# Reading mutations in an antibody against BEM2

BEM2/IPL2 is a GTPase-activating protein from *Saccharomyces cerevisiae*. The site considered here is mostly helical, mixes charged and hydrophobic side chains, and includes an arginine-bearing loop.

Target sequence: VPLEDVCERENTLIPTIVVKLLEEIELRGLDEVGLYRIPGSIGSINALKNAFDEEGATDNSFTLEDDRWFEVNAIAGCFKMYLRELPDSLFSHAMVNDFTDLAIKYKAHAMVNEEYKRMMNELLQKLPTCYYQTLKRIVFHLNKVHQHVVNNKMDASNLAIVFSMSFINQEDLANSMGSRLGAVQTILQDFIKNPNDYF

Starting antibody Fv: VH: EVQLVQSGAEVKKPGATVKISCKVSGYSFTSYWIHWVQQAPGKGLEWMGWIDPSDSSTFYNQKFKDKATITADKSTDTAYMELSSLRSEDTAVYFCARLPYYDWWNYFDYWGQGTLVTVSS VL: DIQMTQSPSSVSASVGDRVTITCRASQYIRNYLAWYQQKPGKAPKLLIYDASNLQSGVPSRFSGSGSGTDFTLTISSLQPEDFATYYCQQYEKYTFGGGTKVEIK

Computed backbone of the complex, before any changes:
Amino acid sequence: VPLEDVCERENTLIPTIVVKLLEEIELRGLDEVGLYRIPGSIGSINALKNAFDEEGATDNSFTLEDDRWFEVNAIAGCFKMYLRELPDSLFSHAMVNDFTDLAIKYKAHAMVNEEYKRMMNELLQKLPTCYYQTLKRIVFHLNKVHQHVVNNKMDASNLAIVFSMSFINQEDLANSMGSRLGAVQTILQDFIKNPNDYF
Amino acid sequence: EVQLVQSGAEVKKPGATVKISCKVSGYSFTSYWIHWVQQAPGKGLEWMGWIDPSDSSTFYNQKFKDKATITADKSTDTAYMELSSLRSEDTAVYFCARLPYYDWWNYFDYWGQGTLVTVSS
Amino acid sequence: DIQMTQSPSSVSASVGDRVTITCRASQYIRNYLAWYQQKPGKAPKLLIYDASNLQSGVPSRFSGSGSGTDFTLTISSLQPEDFATYYCQQYEKYTFGGGTKVEIK
Repeated sequence: VPLEDVCERENTLIPTIVVKLLEEIELRGLDEVGLYRIPGSIGSINALKNAFDEEGATDNSFTLEDDRWFEVNAIAGCFKMYLRELPDSLFSHAMVNDFTDLAIKYKAHAMVNEEYKRMMNELLQKLPTCYYQTLKRIVFHLNKVHQHVVNNKMDASNLAIVFSMSFINQEDLANSMGSRLGAVQTILQDFIKNPNDYF
Repeated sequence: EVQLVQSGAEVKKPGATVKISCKVSGYSFTSYWIHWVQQAPGKGLEWMGWIDPSDSSTFYNQKFKDKATITADKSTDTAYMELSSLRSEDTAVYFCARLPYYDWWNYFDYWGQGTLVTVSS
Repeated sequence: DIQMTQSPSSVSASVGDRVTITCRASQYIRNYLAWYQQKPGKAPKLLIYDASNLQSGVPSRFSGSGSGTDFTLTISSLQPEDFATYYCQQYEKYTFGGGTKVEIK
């Protein structure tokens, strides 16, 4: 289900499933060694995803305080599965080339950091509201994960790698012959380290 | 062009150690995980473990935890797998392979050509 | 742990035949399954990812279908270069099926 349709159906700026999953990870998962790198079981992840689809899609009383959801890595895995299965990436199909072209120019030293940040902010403001707000929520979440790196062993570069496919569709990546993956990682790492520069 | 080039075939005696290399080219070594896969003669494929070359973190299939040691050298863009205390049942072709991107739920888009290790008395 | 049951273990076929190979997972795995072709002495080659997506450079006579627990690889019109062993692979813990050898009849 497209991100915009979920937000319209729920009358929210960010999908409820995203908010609930990230809040739970922030509550009890930030110090988990290998967070977002160590998998939860696919059975637990499927069960949680199905619970959201059946119970949590329209019911604010749905909670992750249940013995079924004790495994932090299953909650993290459910979040990654949700992003993986969105029909459009978080930079959107319409804008992913604009984002990655800018980062490629910056990596090639074709612009200074101040100009890069200015132009990146301009692109971010062109995203549909639900894309922007969801991206912002995720980036500040990953910044919190990064801040706990001493305990969880997941720095900004690790997180940029493991979330890169949430920001570019496989189709768009294949059309670029893989060259844009490094650009996505550069953008994400900068967002995670410096979220207040962009959001 | 993405390539994974492995070291040549090895013949070893029981109890010996072998170290297989997997040199990559055509992409950023530290941006992709390297996996190792065993194929015994006349048998199917069995996953052994992976390494994240960016920080050398590893994860092993429990079956191979005490047999294999996976390492990476960022200065040469090369991953290694060392097999210790070789026995005749370790005779196999060993492949390195790459994910298209880091994710637990993934497939292998590029493979090395394989390295035959023969353990005979 | 998830087991993958691949069938048949072998099939004899002629050039031009339609060949169907199946894999069944012991648990629900969504569309998280890939298919590989392996020729003797060579590494596996990716054909299909995410159950049905054709990898770049793979001929359109190859197709994949299914989701959940039951998956199928189809070769619509077998060519001489298609005689090989085919493996399915589920993504969690990278478990492979036992393989299906496609032989000349």

Every structure and binding outcome here comes from computation, not measurement. Antibody residues carry H: or L: for the heavy or light chain, target residues have no prefix, and numbering is sequential along each chain. Each mutant is compared with the parent sequence, the best design so far.

## L:Glu92→Asn

Problem: Suppose L:Glu92→Asn is present. Does the antibody become a poorer binder?

Solution: Probably yes, by prediction, so the parent sequence stays. In CDR-L3, the glutamate lies against Ser41 and Ile42 and hydrogen-bonds to the Ile42 backbone. Asparagine keeps only the Ile42 packing. Elsewhere, H:Asp103 loses its salt bridge to Arg84, which may contribute.

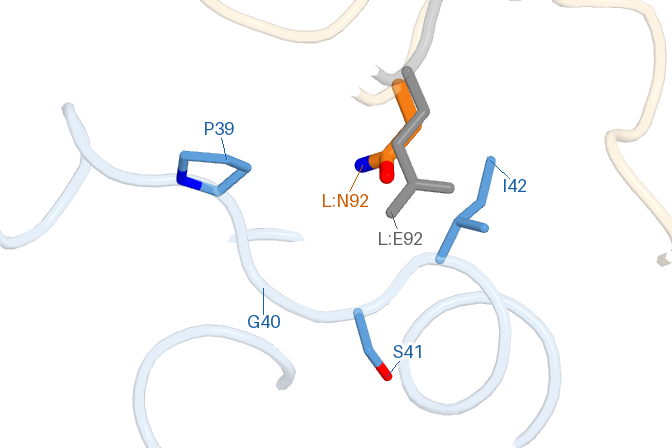
L:Glu92→Asn beside Ser41 and Ile42, with the old side chain gray, the new one orange and target residues blue. These views use one predicted model apiece and draw its polar contacts as dashes; the discussion ignores those that don't recur across predictions.

## L:Glu92→His

Problem: Is L:Glu92→His deleterious to binding?

Solution: No, it is predicted to be neutral, and it is not kept. Histidine still touches Ser41 and Ile42, while the backbone hydrogen bond moves to Gly40, plausibly an even trade.

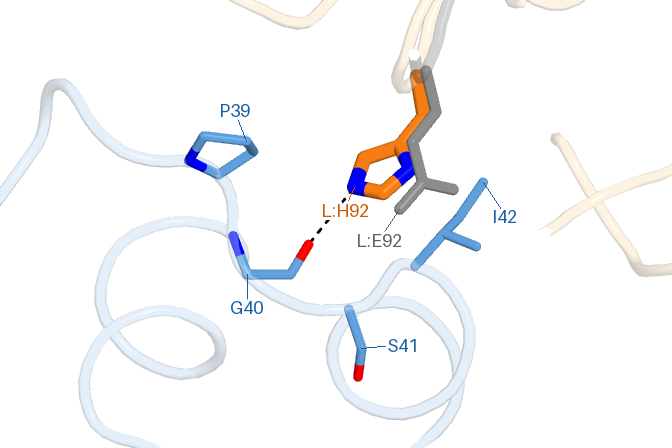
L:Glu92→His beside Gly40, Ser41 and Ile42.

## L:Glu92→Asp

Problem: Up, down or flat: how does L:Glu92→Asp affect binding?

Solution: Up, in the prediction, and this mutant becomes the parent sequence. Like asparagine, aspartate retains only the Ile42 packing, so its direct contacts do not explain the gain. Perhaps this position favors a side chain that is both short and negatively charged.

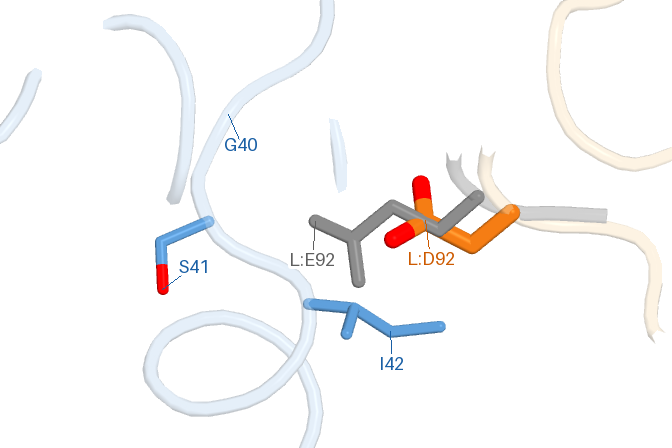
L:Glu92→Asp beside Gly40, Ser41 and Ile42.

## H:Ser31→Gln + H:Tyr107→Asp

Problem: Does H:Ser31→Gln + H:Tyr107→Asp bind less well than the parent sequence?

Solution: No, it is expected to bind about as well, and neither mutation is kept. In CDR-H1, serine's hydrogen bond to Gln185 gives way to glancing contacts. In CDR-H3, tyrosine and aspartate alike only graze Gln170. The separate effects of these mutations are unknown.

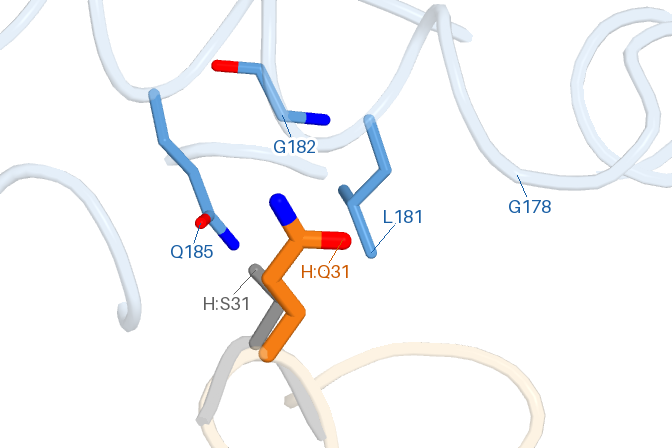
H:Ser31→Gln beside Gly178, Leu181, Gly182 and Gln185.

## H:Asp55→His

Problem: How does H:Asp55→His change engagement with the target?

Solution: Modelled engagement is essentially unchanged, and aspartate stays. This CDR-H2 position gives up a salt bridge to Arg37 for hydrogen bonds to Ser157 and Asn158, which may compensate.

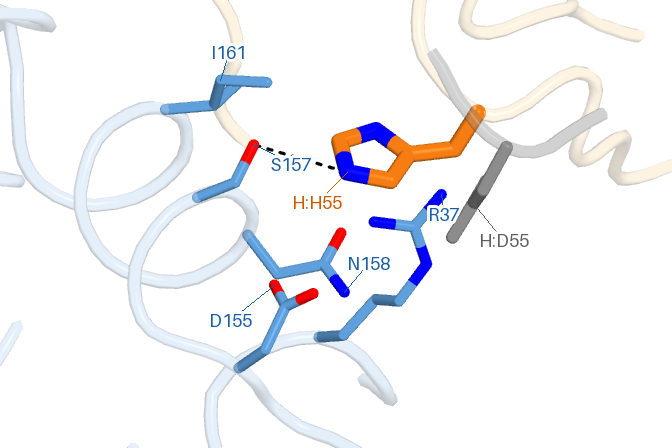
H:Asp55→His beside Arg37, Ser157 and Asn158.

## H:Trp104→Phe + L:Tyr28→Asp

Problem: Before H:Trp104→Phe + L:Tyr28→Asp goes on the order sheet, does it hurt binding?

Solution: No, it is predicted to help, and both mutations carry forward. In CDR-H3, phenylalanine lacks tryptophan's ring NH and loses the hydrogen bond to the Arg37 backbone, but still nestles against Tyr36 through Pro39, Gly77 and Lys80. In CDR-L1, aspartate loses tyrosine's packing against Asn46 while its backbone keeps the hydrogen bond there. These losses do not explain the gain, and neither mutation can take the credit alone.

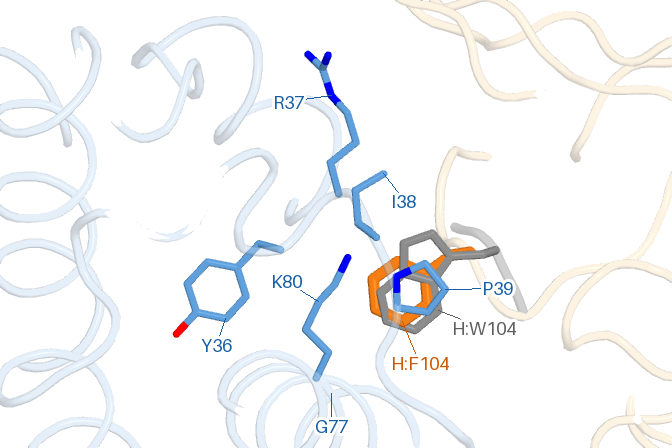
H:Trp104→Phe beside Tyr36 through Pro39, Gly77 and Lys80.

## L:Tyr49→Lys

Problem: Suppose the antibody carries L:Tyr49→Lys. Is it a poorer binder?

Solution: No, it is computed to be about as good as before, and tyrosine stays. At this framework position, ring packing against Gln170 becomes a hydrogen bond, suggesting that the target's amide accepts either kind of partner.

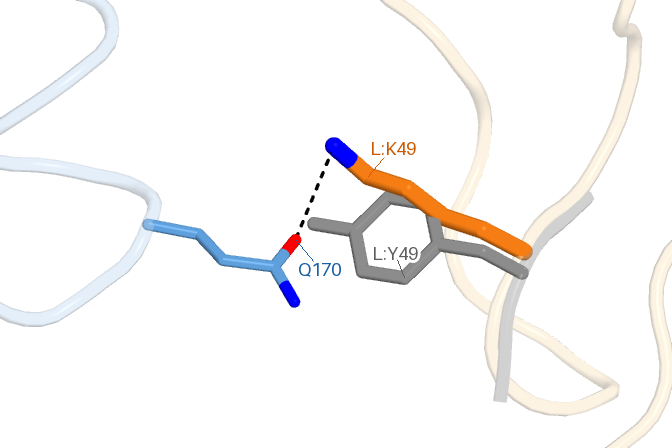
L:Tyr49→Lys beside Gln170.

## H:Trp33→Asp

Problem: Is H:Trp33→Asp deleterious to binding?

Solution: Probably so, according to the prediction, and it is dropped. The CDR-H1 tryptophan rests against Arg37. Aspartate forms a salt bridge instead, and H:Trp50 also loses its contact with that arginine. Since H:Asp52 and H:Asp55 already supply negative charge, aromatic cover may be worth more than another carboxylate.

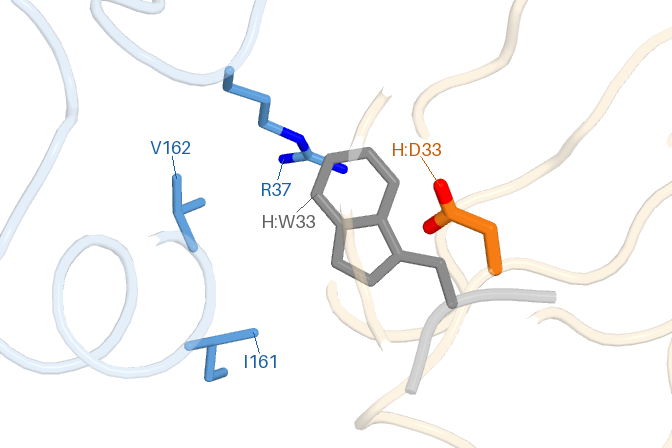
H:Trp33→Asp beside Arg37, Ile161 and Val162.

## H:Tyr102→Ser

Problem: Up, down or flat: where does H:Tyr102→Ser take binding?

Solution: Predicted binding goes up, and the mutation joins the parent sequence. The CDR-H3 tyrosine hydrogen-bonds to the Arg37 backbone and leans on Val162, whereas serine only brushes Ile161 and Val162. H:Trp33 now reaches Val162, and H:Tyr101 gains contacts with Leu173 and the Gln170 backbone, although H:Asp103 loses its Arg84 salt bridge. Removing bulk may let neighboring residues settle closer.

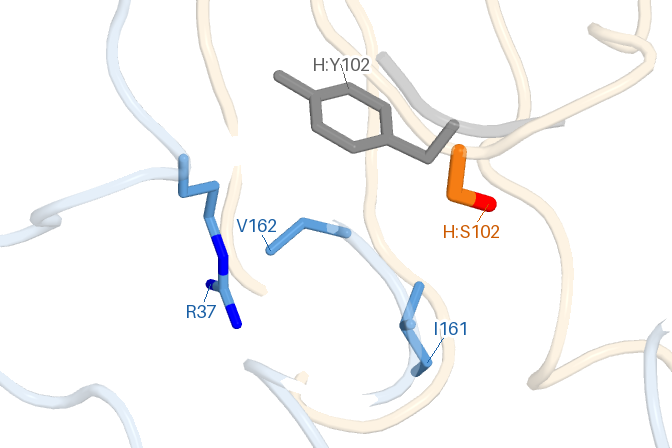
H:Tyr102→Ser beside Arg37, Ile161 and Val162.

## H:Ser57→His

Problem: Does the H:Ser57→His mutant bind less well than the parent sequence?

Solution: No, about as well in the model, and serine stays. This CDR-H2 residue exchanges a hydrogen bond to Arg37 for packing against it, apparently of similar value.

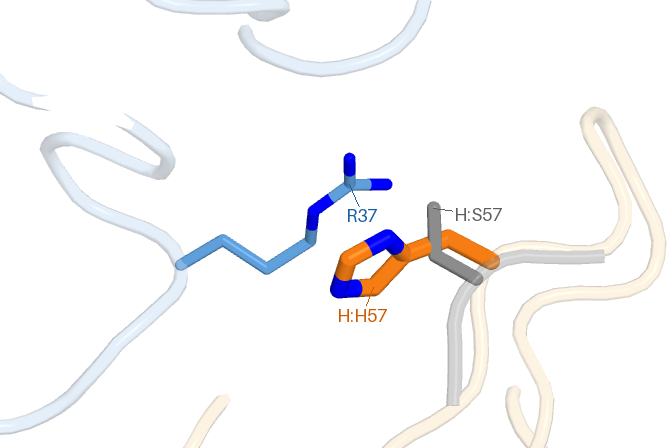
H:Ser57→His beside Arg37.

## H:Ser57→Gln

Problem: How does H:Ser57→Gln alter engagement with BEM2?

Solution: It leaves predicted engagement about the same and is not kept. Glutamine also replaces the Arg37 hydrogen bond with packing, so simply reaching along the arginine seems insufficient for a gain.

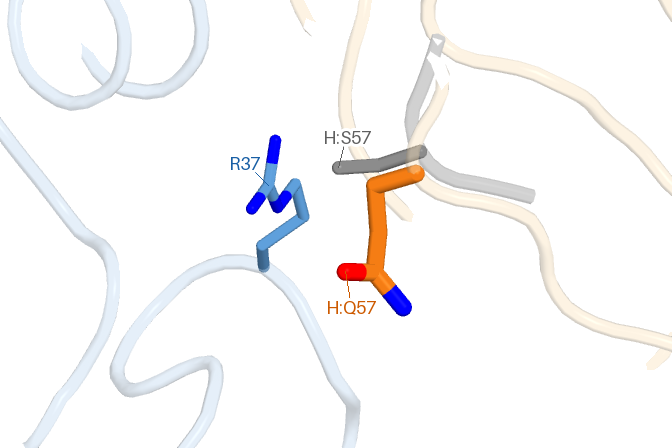
H:Ser57→Gln beside Arg37.

## L:Tyr32→Trp

Problem: Before L:Tyr32→Trp is ordered, does it hurt binding?

Solution: Yes, predicted binding suffers greatly, and tyrosine stays. This CDR-L1 residue fits against Met81 and Arg84 and hydrogen-bonds to Glu85. With tryptophan, the antibody cannot be placed reliably, so its new contacts are unknown. The larger ring, lacking the hydroxyl, may fit poorly against this helix.

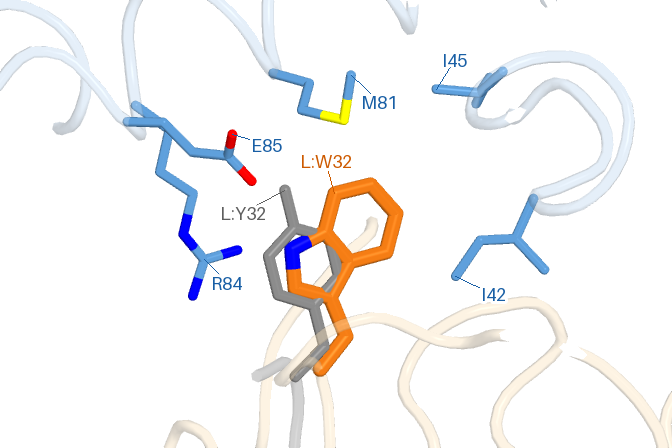
L:Tyr32→Trp with Met81, Arg84 and Glu85.

## H:Tyr101→Phe

Problem: Suppose H:Tyr101→Phe is introduced. Does the antibody bind more poorly?

Solution: No, it is predicted to be about as good, and the parent sequence stands. This CDR-H3 position loses hydrogen bonds to the backbone of Ile168 through Gln170. The ring still contacts Met165, Gln170, Leu173 and Leu181 and adds Ser164 and Ile168, so packing may make up for the missing hydroxyl.

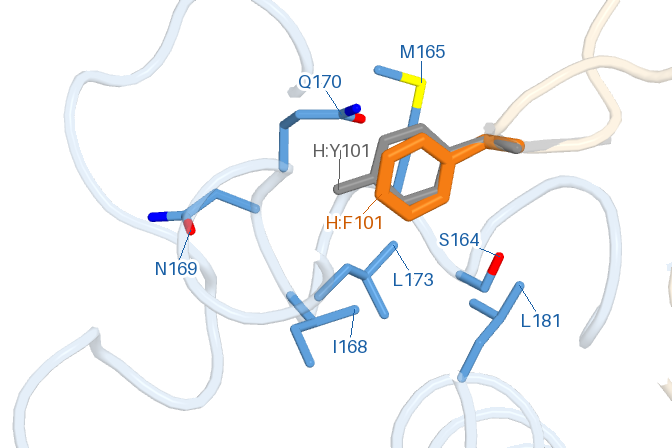
H:Tyr101→Phe beside Met165, Ile168, Gln170, Leu173 and Leu181.

## H:Ser57→Tyr

Problem: Is H:Ser57→Tyr deleterious to binding?

Solution: No, it is predicted to be advantageous, and it is kept. Tyrosine trades serine's hydrogen bond for packing against Arg37, while H:Tyr101 gains a hydrogen bond to Arg84. Both changes also occur with histidine and glutamine, so they do not explain the difference. Tyrosine's broader ring may cover the arginine better.

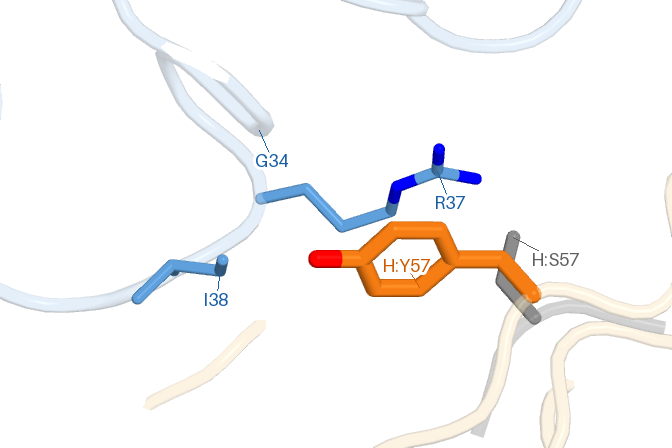
H:Ser57→Tyr beside Gly34, Arg37 and Ile38.

## The resulting design and what BEM2 favors

The best design carries H:Ser57→Tyr + H:Tyr102→Ser + H:Trp104→Phe + L:Tyr28→Asp + L:Glu92→Asp. It is predicted to bind far better than the start, with a confidently modelled interface.

Final sequence: VH: EVQLVQSGAEVKKPGATVKISCKVSGYSFTSYWIHWVQQAPGKGLEWMGWIDPSDSYTFYNQKFKDKATITADKSTDTAYMELSSLRSEDTAVYFCARLPYSDFWNYFDYWGQGTLVTVSS VL: DIQMTQSPSSVSASVGDRVTITCRASQDIRNYLAWYQQKPGKAPKLLIYDASNLQSGVPSRFSGSGSGTDFTLTISSLQPEDFATYYCQQYDKYTFGGGTKVEIK

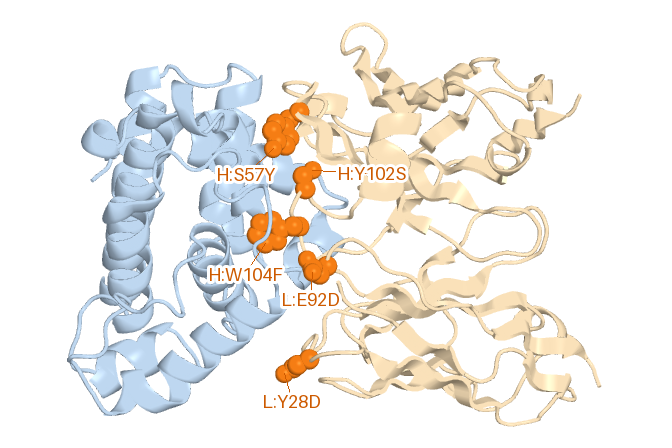
The whole final complex, with BEM2 pale blue, the antibody pale orange and side chains that differ from the start as orange spheres.

The predictions favor surrounding Arg37 with aromatic rings (H:Trp33, H:Trp50 and H:Tyr57) and carboxylates (H:Asp52 and the replaceable H:Asp55). Further rings cover the loop and helices: H:Phe104 at Tyr36 through Pro39, H:Trp105 at Ile45 and Met81, and tyrosine or phenylalanine at H:101 against Met165. L:Tyr32 combines packing with a hydrogen bond to Glu85. Opposite charges pair H:Asp103 with Lys80, L:Asp50 with Arg84, and L:Arg30 with Glu85.

They also favor a small serine at H:102 and a short acidic side chain at L:92, even at the cost of direct contacts. They argue strongly against enlarging L:Tyr32 to tryptophan, and more tentatively against asparagine at L:92 or trading the H:Trp33 ring for another salt bridge.